The target was a lipocalin-like domain-containing protein from Cytophagales. Its site combined a patch of β-strands with neighboring loops and a little helix, and the binder was a 115-residue nanobody.

Target sequence: MHTKYISGLVLTLFCLMGTTCRQAPEALDPFYDKTWLHAVEEDSAEVEVYRPNTYAFPPSRGRTGFSLSADGTFRLFTIAPTDGLEEHPGRWKKVKDDVLRIRFAAEQPEGFDLQIISLAPDLLKIKKVPTKAP

Starting nanobody: QVQLQESGGGLVQPGGSLRLSCAASGSVSSILGMGWYRQPPGKQREWVATIIPGGSTTYADSVKGRFAISRDNAKNTVYLQMNDLKPEDTAVYYCNAITFSGQSWGQGTQVTVSS

The two are predicted to dock like this:
Amino acid sequence: MHTKYISGLVLTLFCLMGTTCRQAPEALDPFYDKTWLHAVEEDSAEVEVYRPNTYAFPPSRGRTGFSLSADGTFRLFTIAPTDGLEEHPGRWKKVKDDVLRIRFAAEQPEGFDLQIISLAPDLLKIKKVPTKAP
Amino acid sequence: QVQLQESGGGLVQPGGSLRLSCAASGSVSSILGMGWYRQPPGKQREWVATIIPGGSTTYADSVKGRFAISRDNAKNTVYLQMNDLKPEDTAVYYCNAITFSGQSWGQGTQVTVSS
């Protein structure tokens, strides 16, 4: 698995801690180009909790997750039967003020909509919503 | 393209209050969320608060209970009410918008907390 967070973290270090520095906006992005991993132990009812892959998770075999890029790229990370991570490339777009629609190549896995419930640099809460309204 | 214009910074004594404003213009329908960051002297820019379209707000631990982010949709403006200000709150405050095409940043407004 390959993520853009390593590159973004390096750009943040160009800001030189403790001194006047240039802006390093990619590493400070609260939403894009992060690997969001499912913190399933923090879930409630219909709300799923995600933390960045830099978060101090309890030990686990692995976690599902995703990453979004501003260019419309979506990357879903799932746990393979062999305990490795699999990446499923896809696309996202905004369909309502707080709802994003996710679709994947060859329609696998099945797409979904997500509603953003809460957002901070180390916390993303979402709700999966039906792609077809009743 | 979203353009952001901050205002409301200034010099204030410890314990005082300020309200920052950030007016958004341009492609405002592309905004997924708005927030504030700050850069203290000699330090990295750090996150302060975020508000999303559903009205949910989040705050950095250092400002919880003292700062409040809010939004006026009719004016496409986000506010940061800063109460009980402390010398460590001295920083350039930047407005941020998360959009379809990435992030937009304002030019920053200086807040100085000093006696």
């Amino acid at each position: 698995m390959h993520t853009k967070y390593i590159s973004g973290l390096v750009l943040t270090l160009f800001c030189l801690m403790g001194t006047t520095c240039r802006q390093a906006p990619e590493a400070l992005d609260p939403f894009y180009d992060k690997t969001w991993l499912h913190a399933v132990e923090e879930d409630s009812a219909e709300v799923e909790v995600y933390r960045p892959n830099t978060y101090a998770f309890p030990p686990s075999r692995g976690r599902t997750g995703f990453s979004l890029s501003a260019d419309g790229t979506f990357r879903l990370f799932t746990i393979a039967p062999t305990d490795g991570l699999e990446e499923h490339p896809g696309r996202w777009k905004k369909v309502k003020d707080d709802v994003l629609r996710i679709r994947f190549a060859a329609e696998q896995p099945e797409g979904f909509d997500l509603q953003i419930i809460s957002l901070a640099p180390d916390l993303l809460k979402i709700k999966k919503v039906p792609t077809k309204a009743p | 393209q979203v353009q952001l214009q901050e205002s409301g910074g200034g010099l204030v004594q410890p314990g005082g209050s300020l309200r920052l404003s950030c007016a958004a213009s341009g492609s405002v329908s592309s905004i997924l969320g708005m927030g504030w960051y700050r850069q203290p002297p000699g330090k990295q820019r750090e996150w302060v608060a975020t508000i999303i379209p559903g009205g949910s707000t989040t705050y950095a631990d250092s400002v919880k209970g003292r700062f409040a982010i809010s939004r006026d949709n009719a004016k496409n403006t986000v506010y940061l009410q800063m109460n009980d200000l402390k010398p460590e709150d001295t920083a350039v405050y930047y407005c941020n918008a998360i959009t379809f095409s990435g992030q937009s940043w304002g030019q920053g407004t200086q807040v100085t907390v000093s006696s």

On the target, the strands supplied W92, K94, L100 and the stretch from I116 to A120. Loops supplied D29, P30, F31, Y32, A70, D97 and P121, among others, and L28 lay in a helix. Numbering ran sequentially along each chain, not by an antibody scheme. All structures and binding effects here, however plausible, were computed and never measured.

## Trial 1: T99S

Binder T99, in CDR3, hydrogen-bonded through its backbone to target Y32. T99S was predicted to be unfavorable for binding.

Serine kept that bond, but binder Y37 lost its hydrogen bond to the target L28 backbone, and binder T58 came away from target A120. Removing the methyl group may have altered how this design sat on the site. The starting sequence remained the working design.

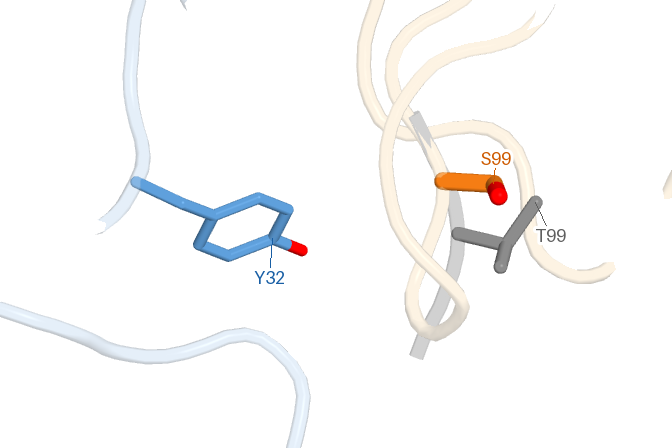
T99S beside target Y32, with the old side chain in gray, the new one in orange and the target in blue. Dashes in these pictures mark polar contacts in a single prediction; the discussion ignores those that don't recur across predictions.

## Trial 2: T58M

Binder T58, in CDR2, hydrogen-bonded to the backbone of target L119 and lay against L119 and A120. Following T58M, predicted binding was sharply reduced.

The complex could not be modelled reliably, so there were no new contacts to read. Methionine lacks the hydroxyl for that hydrogen bond, and its longer chain may also have fitted poorly beside the strand. The swap was dropped.

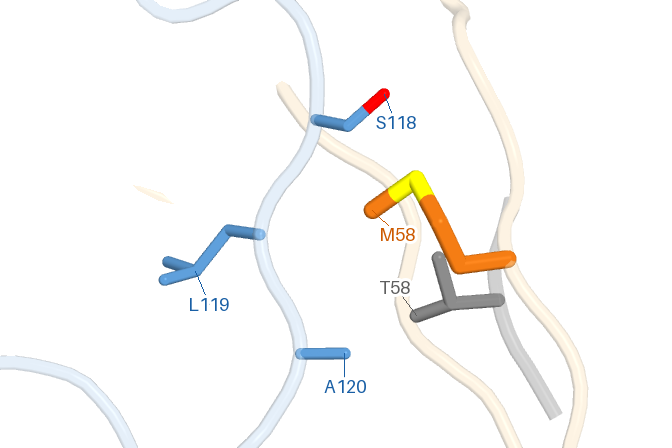
T58M with target S118, L119 and A120.

## Trial 3: L32F

Binder L32, in CDR1, rested on target W92 and K94. After L32F, the binder showed a loss in predicted affinity relative to the working design.

The pose shifted, and the phenylalanine met target I116 instead. Binder F100 gained contact with target L100, but binder I31 lost its backbone hydrogen bond to target K94, and binder I98 left target F31. The ring was probably too bulky for the space leucine had filled. Leucine stayed.

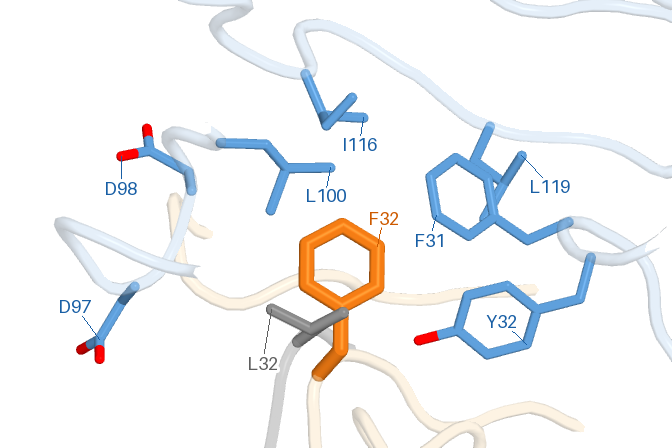
L32F among target F31, Y32, D97, L100, I116 and L119.

## Trial 4: Q103Y

Binder Q103, in CDR3, lay against target D29 and hydrogen-bonded to it. With Q103Y, modelled binding improved greatly.

Tyrosine gave up that bond but spread across target D29, P30 and Y32, and hydrogen-bonded to the backbone of F31 and Y32. It likely suited this loop in two ways: the ring offered a broad face to the proline and aromatic surface, while the hydroxyl could pair with main-chain groups. Q103Y entered the working design.

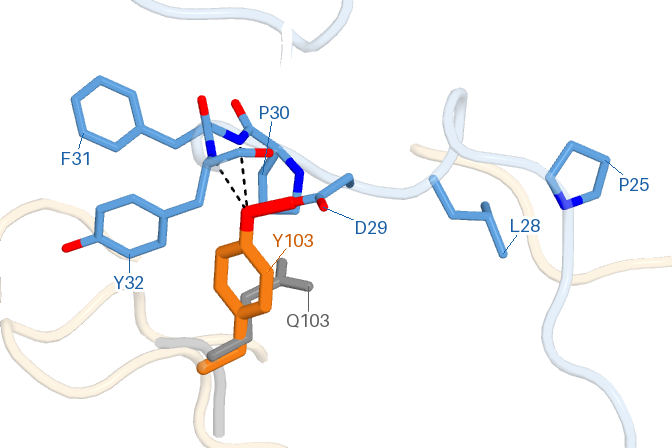
Q103Y with target L28, D29, P30, F31 and Y32.

## Trial 5: S101D

Binder S101, in CDR3, only grazed target A70. The swap was S101D, and computed affinity for the target worsened greatly.

Aspartate made the same faint contact, while binder I52 lost its contact with target S118. These changes hardly explained so large a drop. One possibility was the cost of bringing a negative charge to the interface without a partner. The swap was set aside.

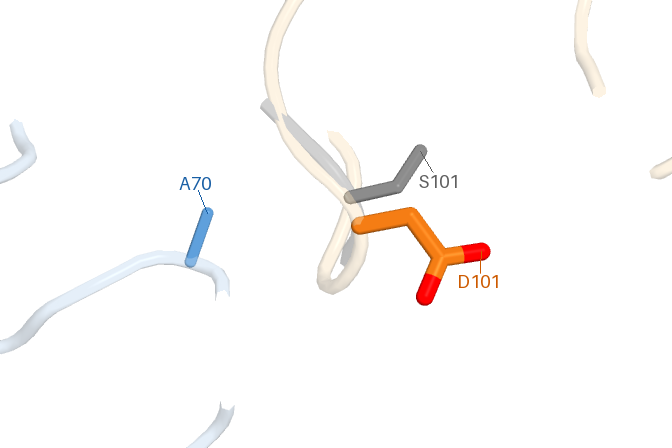
S101D near target A70.

## Trial 6: G102A

Binder G102, in CDR3, brushed target Y32 and A70. G102A was predicted to be strongly unfavorable.

Alanine held no consistent contact with the target, and binder I52 again parted from target S118. Glycine fits tight spaces and allows backbone angles that strain other residues, so even a methyl group may have disturbed the shape of CDR3. Glycine was retained.

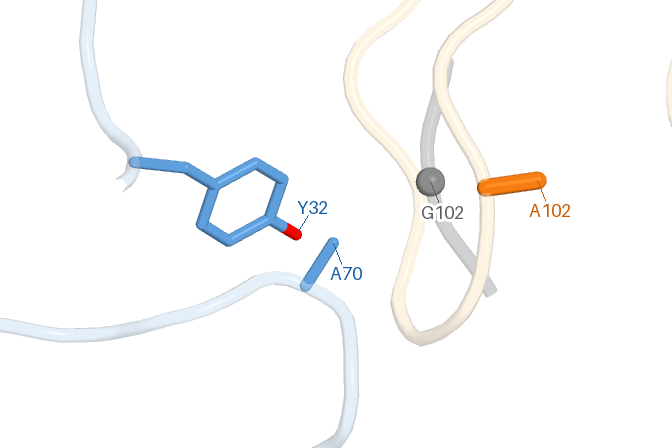
G102A with target Y32 and A70.

## Trial 7: G102R

The same glycine, at the fringe of target Y32 and A70, was swapped for arginine. Following G102R, computed binding was greatly reduced.

Arginine only skimmed target A70. In CDR2, binder I52 lost target S118, and binder T58 no longer rested on target L119 and A120. Since a small side chain and a long charged one both fared badly, the likeliest cause was the loss of glycine itself. The working design was unchanged.

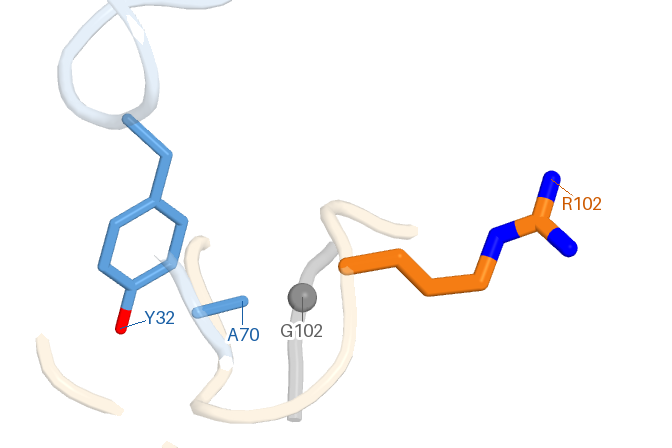
G102R with target Y32 and A70.

## Trial 8: S29R

Binder S29, in CDR1, made a backbone hydrogen bond to target K94. After S29R, predicted affinity was about level with the working design.

Arginine preserved the bond and added no contacts. Because the interaction ran through the binder's main chain, the side chain probably mattered little. The swap was not carried forward.

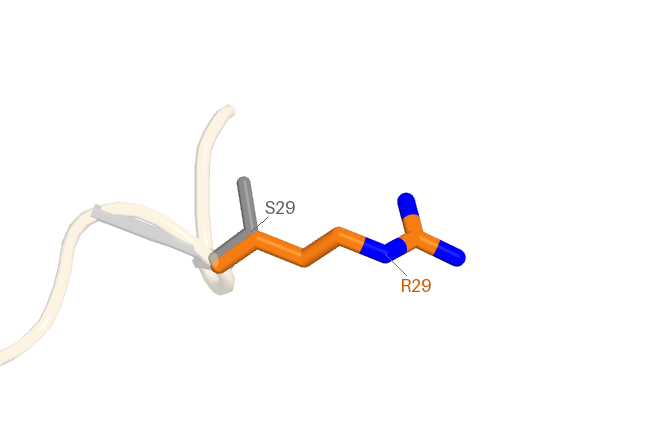
S29R, with no target residue near enough to be drawn.

## Trial 9: T50I

Binder T50, in CDR2, made only slight contact with target L119. With T50I, predicted binding improved.

Isoleucine settled against target P30. It is β-branched like threonine, but larger and nonpolar, so it probably offered the proline ring a better hydrophobic partner without disturbing the backbone. T50I joined Q103Y in the working design.

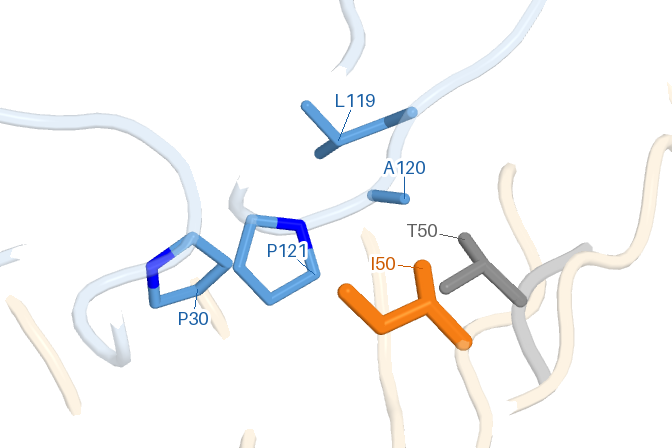
T50I with target P30, L119, A120 and P121.

## Trial 10: N96Y

Binder N96, in CDR3, lay just within reach of target P30. The swap was N96Y, and modelled affinity was roughly maintained.

Tyrosine made fuller contact with target P30, but binder I50 lost its own contact with that proline, and binder T58 lost target A120. The ring seemed to trade one set of contacts for another, with no net benefit. Asparagine stayed.

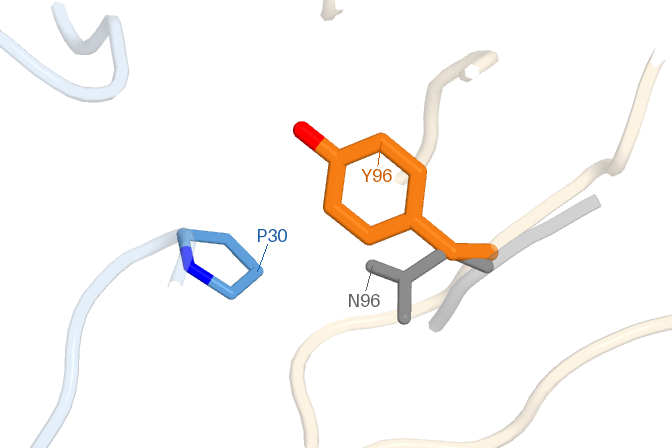
N96Y beside target P30.

## Trial 11: S101D

Binder S101, still in marginal contact with target A70, was swapped for aspartate again, now with T50I present. S101D was computed to be unfavorable.

Aspartate again only grazed target A70, and this time nothing was lost elsewhere, so the contacts did not explain the result. Losses in both backgrounds, though smaller here, suggested that aspartate itself was poorly suited to this spot. The swap was dropped.

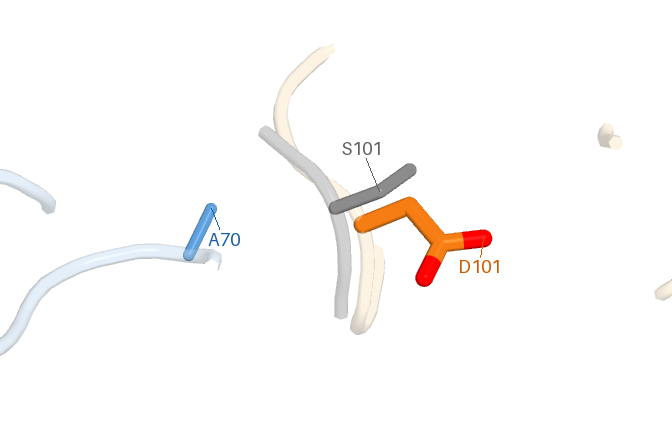
S101D next to target A70.

## Trial 12: I52L

Binder I52, in CDR2, lay along target I116, I117, S118 and L119. Following I52L, predicted binding was reduced.

Leucine kept the other contacts but lost target I117. The two side chains are equal in size and similarly hydrophobic, which pointed to shape: branching nearer the backbone seemed to fit this strand better. Isoleucine was kept.

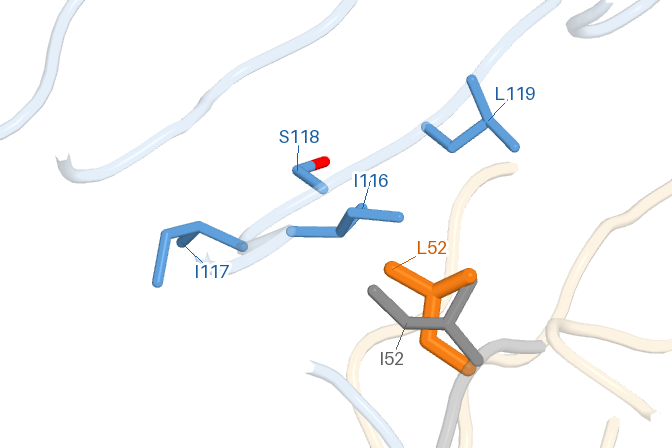
I52L along target I116, I117, S118 and L119.

## Trial 13: T99S

Binder T99, still bonded through its backbone to target Y32, was swapped for serine with Q103Y and T50I in place. After T99S, the binder showed near parity in predicted affinity with the working design.

The backbone bond persisted, and the losses elsewhere seen in trial 1 did not recur. The two retained swaps may have steadied the interface enough to make the methyl group dispensable. With no gain, threonine stayed.

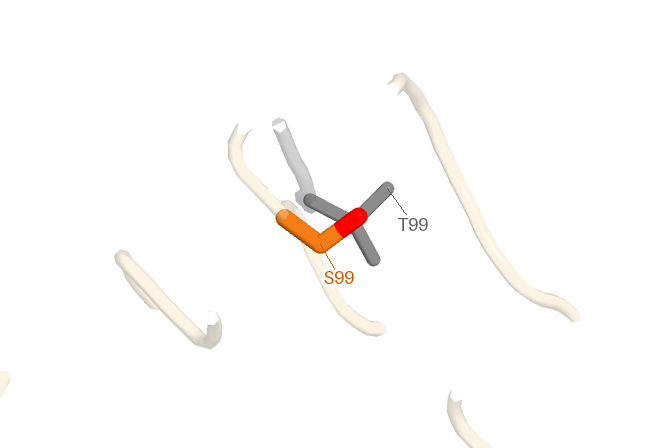
T99S in close-up, with no target residue near enough to be drawn.

## Trial 14: F100I

Binder F100, in CDR3, sat against target W92 and K94. With F100I, computed binding improved.

Isoleucine touched the same two residues, while binder I98 lost contact with target Y32, so the contacts alone did not explain the gain. A compact aliphatic group may have fitted more comfortably against the tryptophan ring and the lysine's hydrocarbon stem. F100I was added to the working design.

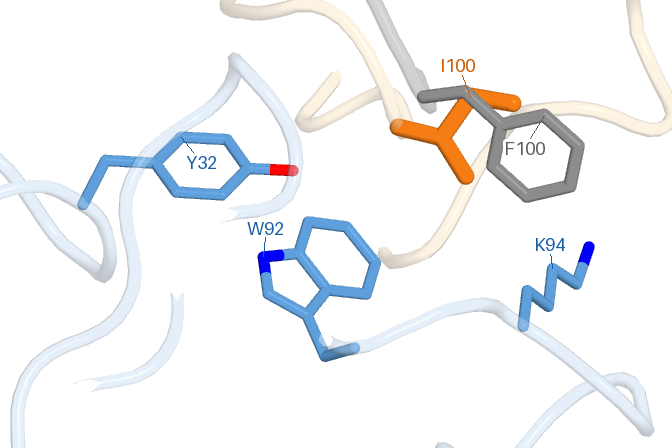
F100I with target Y32, W92 and K94.

## Trial 15: P53Q

Binder P53, in CDR2, leaned on target D97. The swap was P53Q, and predicted affinity stayed about the same.

Glutamine also lay against target D97 but gained no hydrogen bond, and binder L32 lost contact with target W92. Proline's rigidity was apparently not essential here, and a polar side chain brought no evident advantage. The swap was not adopted.

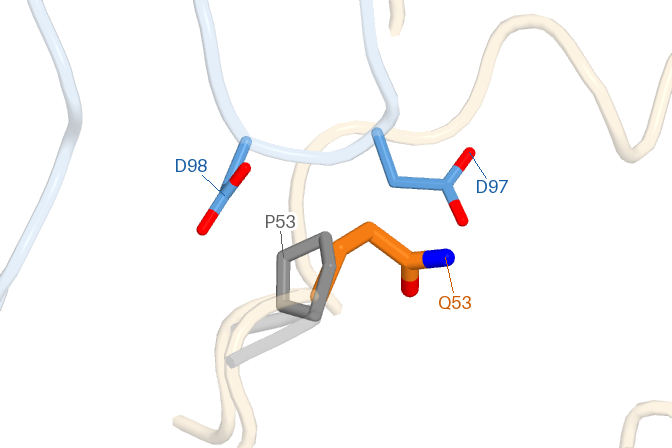
P53Q with target D97 and D98.

## The resulting design

The best design overall carried T50I, F100I and Q103Y. It was predicted to bind far better than the starting nanobody, and its interface was modelled with confidence.

Final sequence: QVQLQESGGGLVQPGGSLRLSCAASGSVSSILGMGWYRQPPGKQREWVAIIIPGGSTTYADSVKGRFAISRDNAKNTVYLQMNDLKPEDTAVYYCNAITISGYSWGQGTQVTVSS

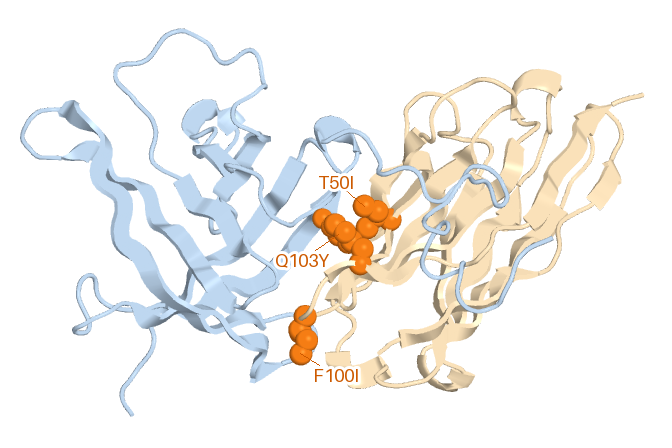
The whole final complex, with the target in pale blue, the binder in pale orange and the side chains that differ from the start as orange spheres.

## What the target wanted

At the target loop from D29 to Y32, the predictions favored nonpolar coverage combined with hydrogen bonds to the backbone. Tyrosine at binder position 103 supplied both and gave the largest predicted gain. Isoleucine at binder position 50 added contact with target P30, which binder I98 also covered.

Along the target strands, they favored compact side chains of the appropriate shape. Against target W92 and K94, leucine at binder position 32 and isoleucine at 100 both did better than phenylalanine. Along target I116 to A120, the preference was for isoleucine at binder position 52 and a hydrogen-bonding threonine at 58. Binder I31, Y37, W47, S56 and I98 also made contacts but were never varied, so their preferences remained unknown.

The predictions argued against replacing binder G102, placing aspartate at 101, or putting methionine at 58, and the first two showed that residues with little target contact could still matter. Binder swaps S29R, P53Q and N96Y were tolerated without benefit, and T99S was at best neutral. Overall, the predictions favored extra bulk only where it added contact without displacing an existing partner.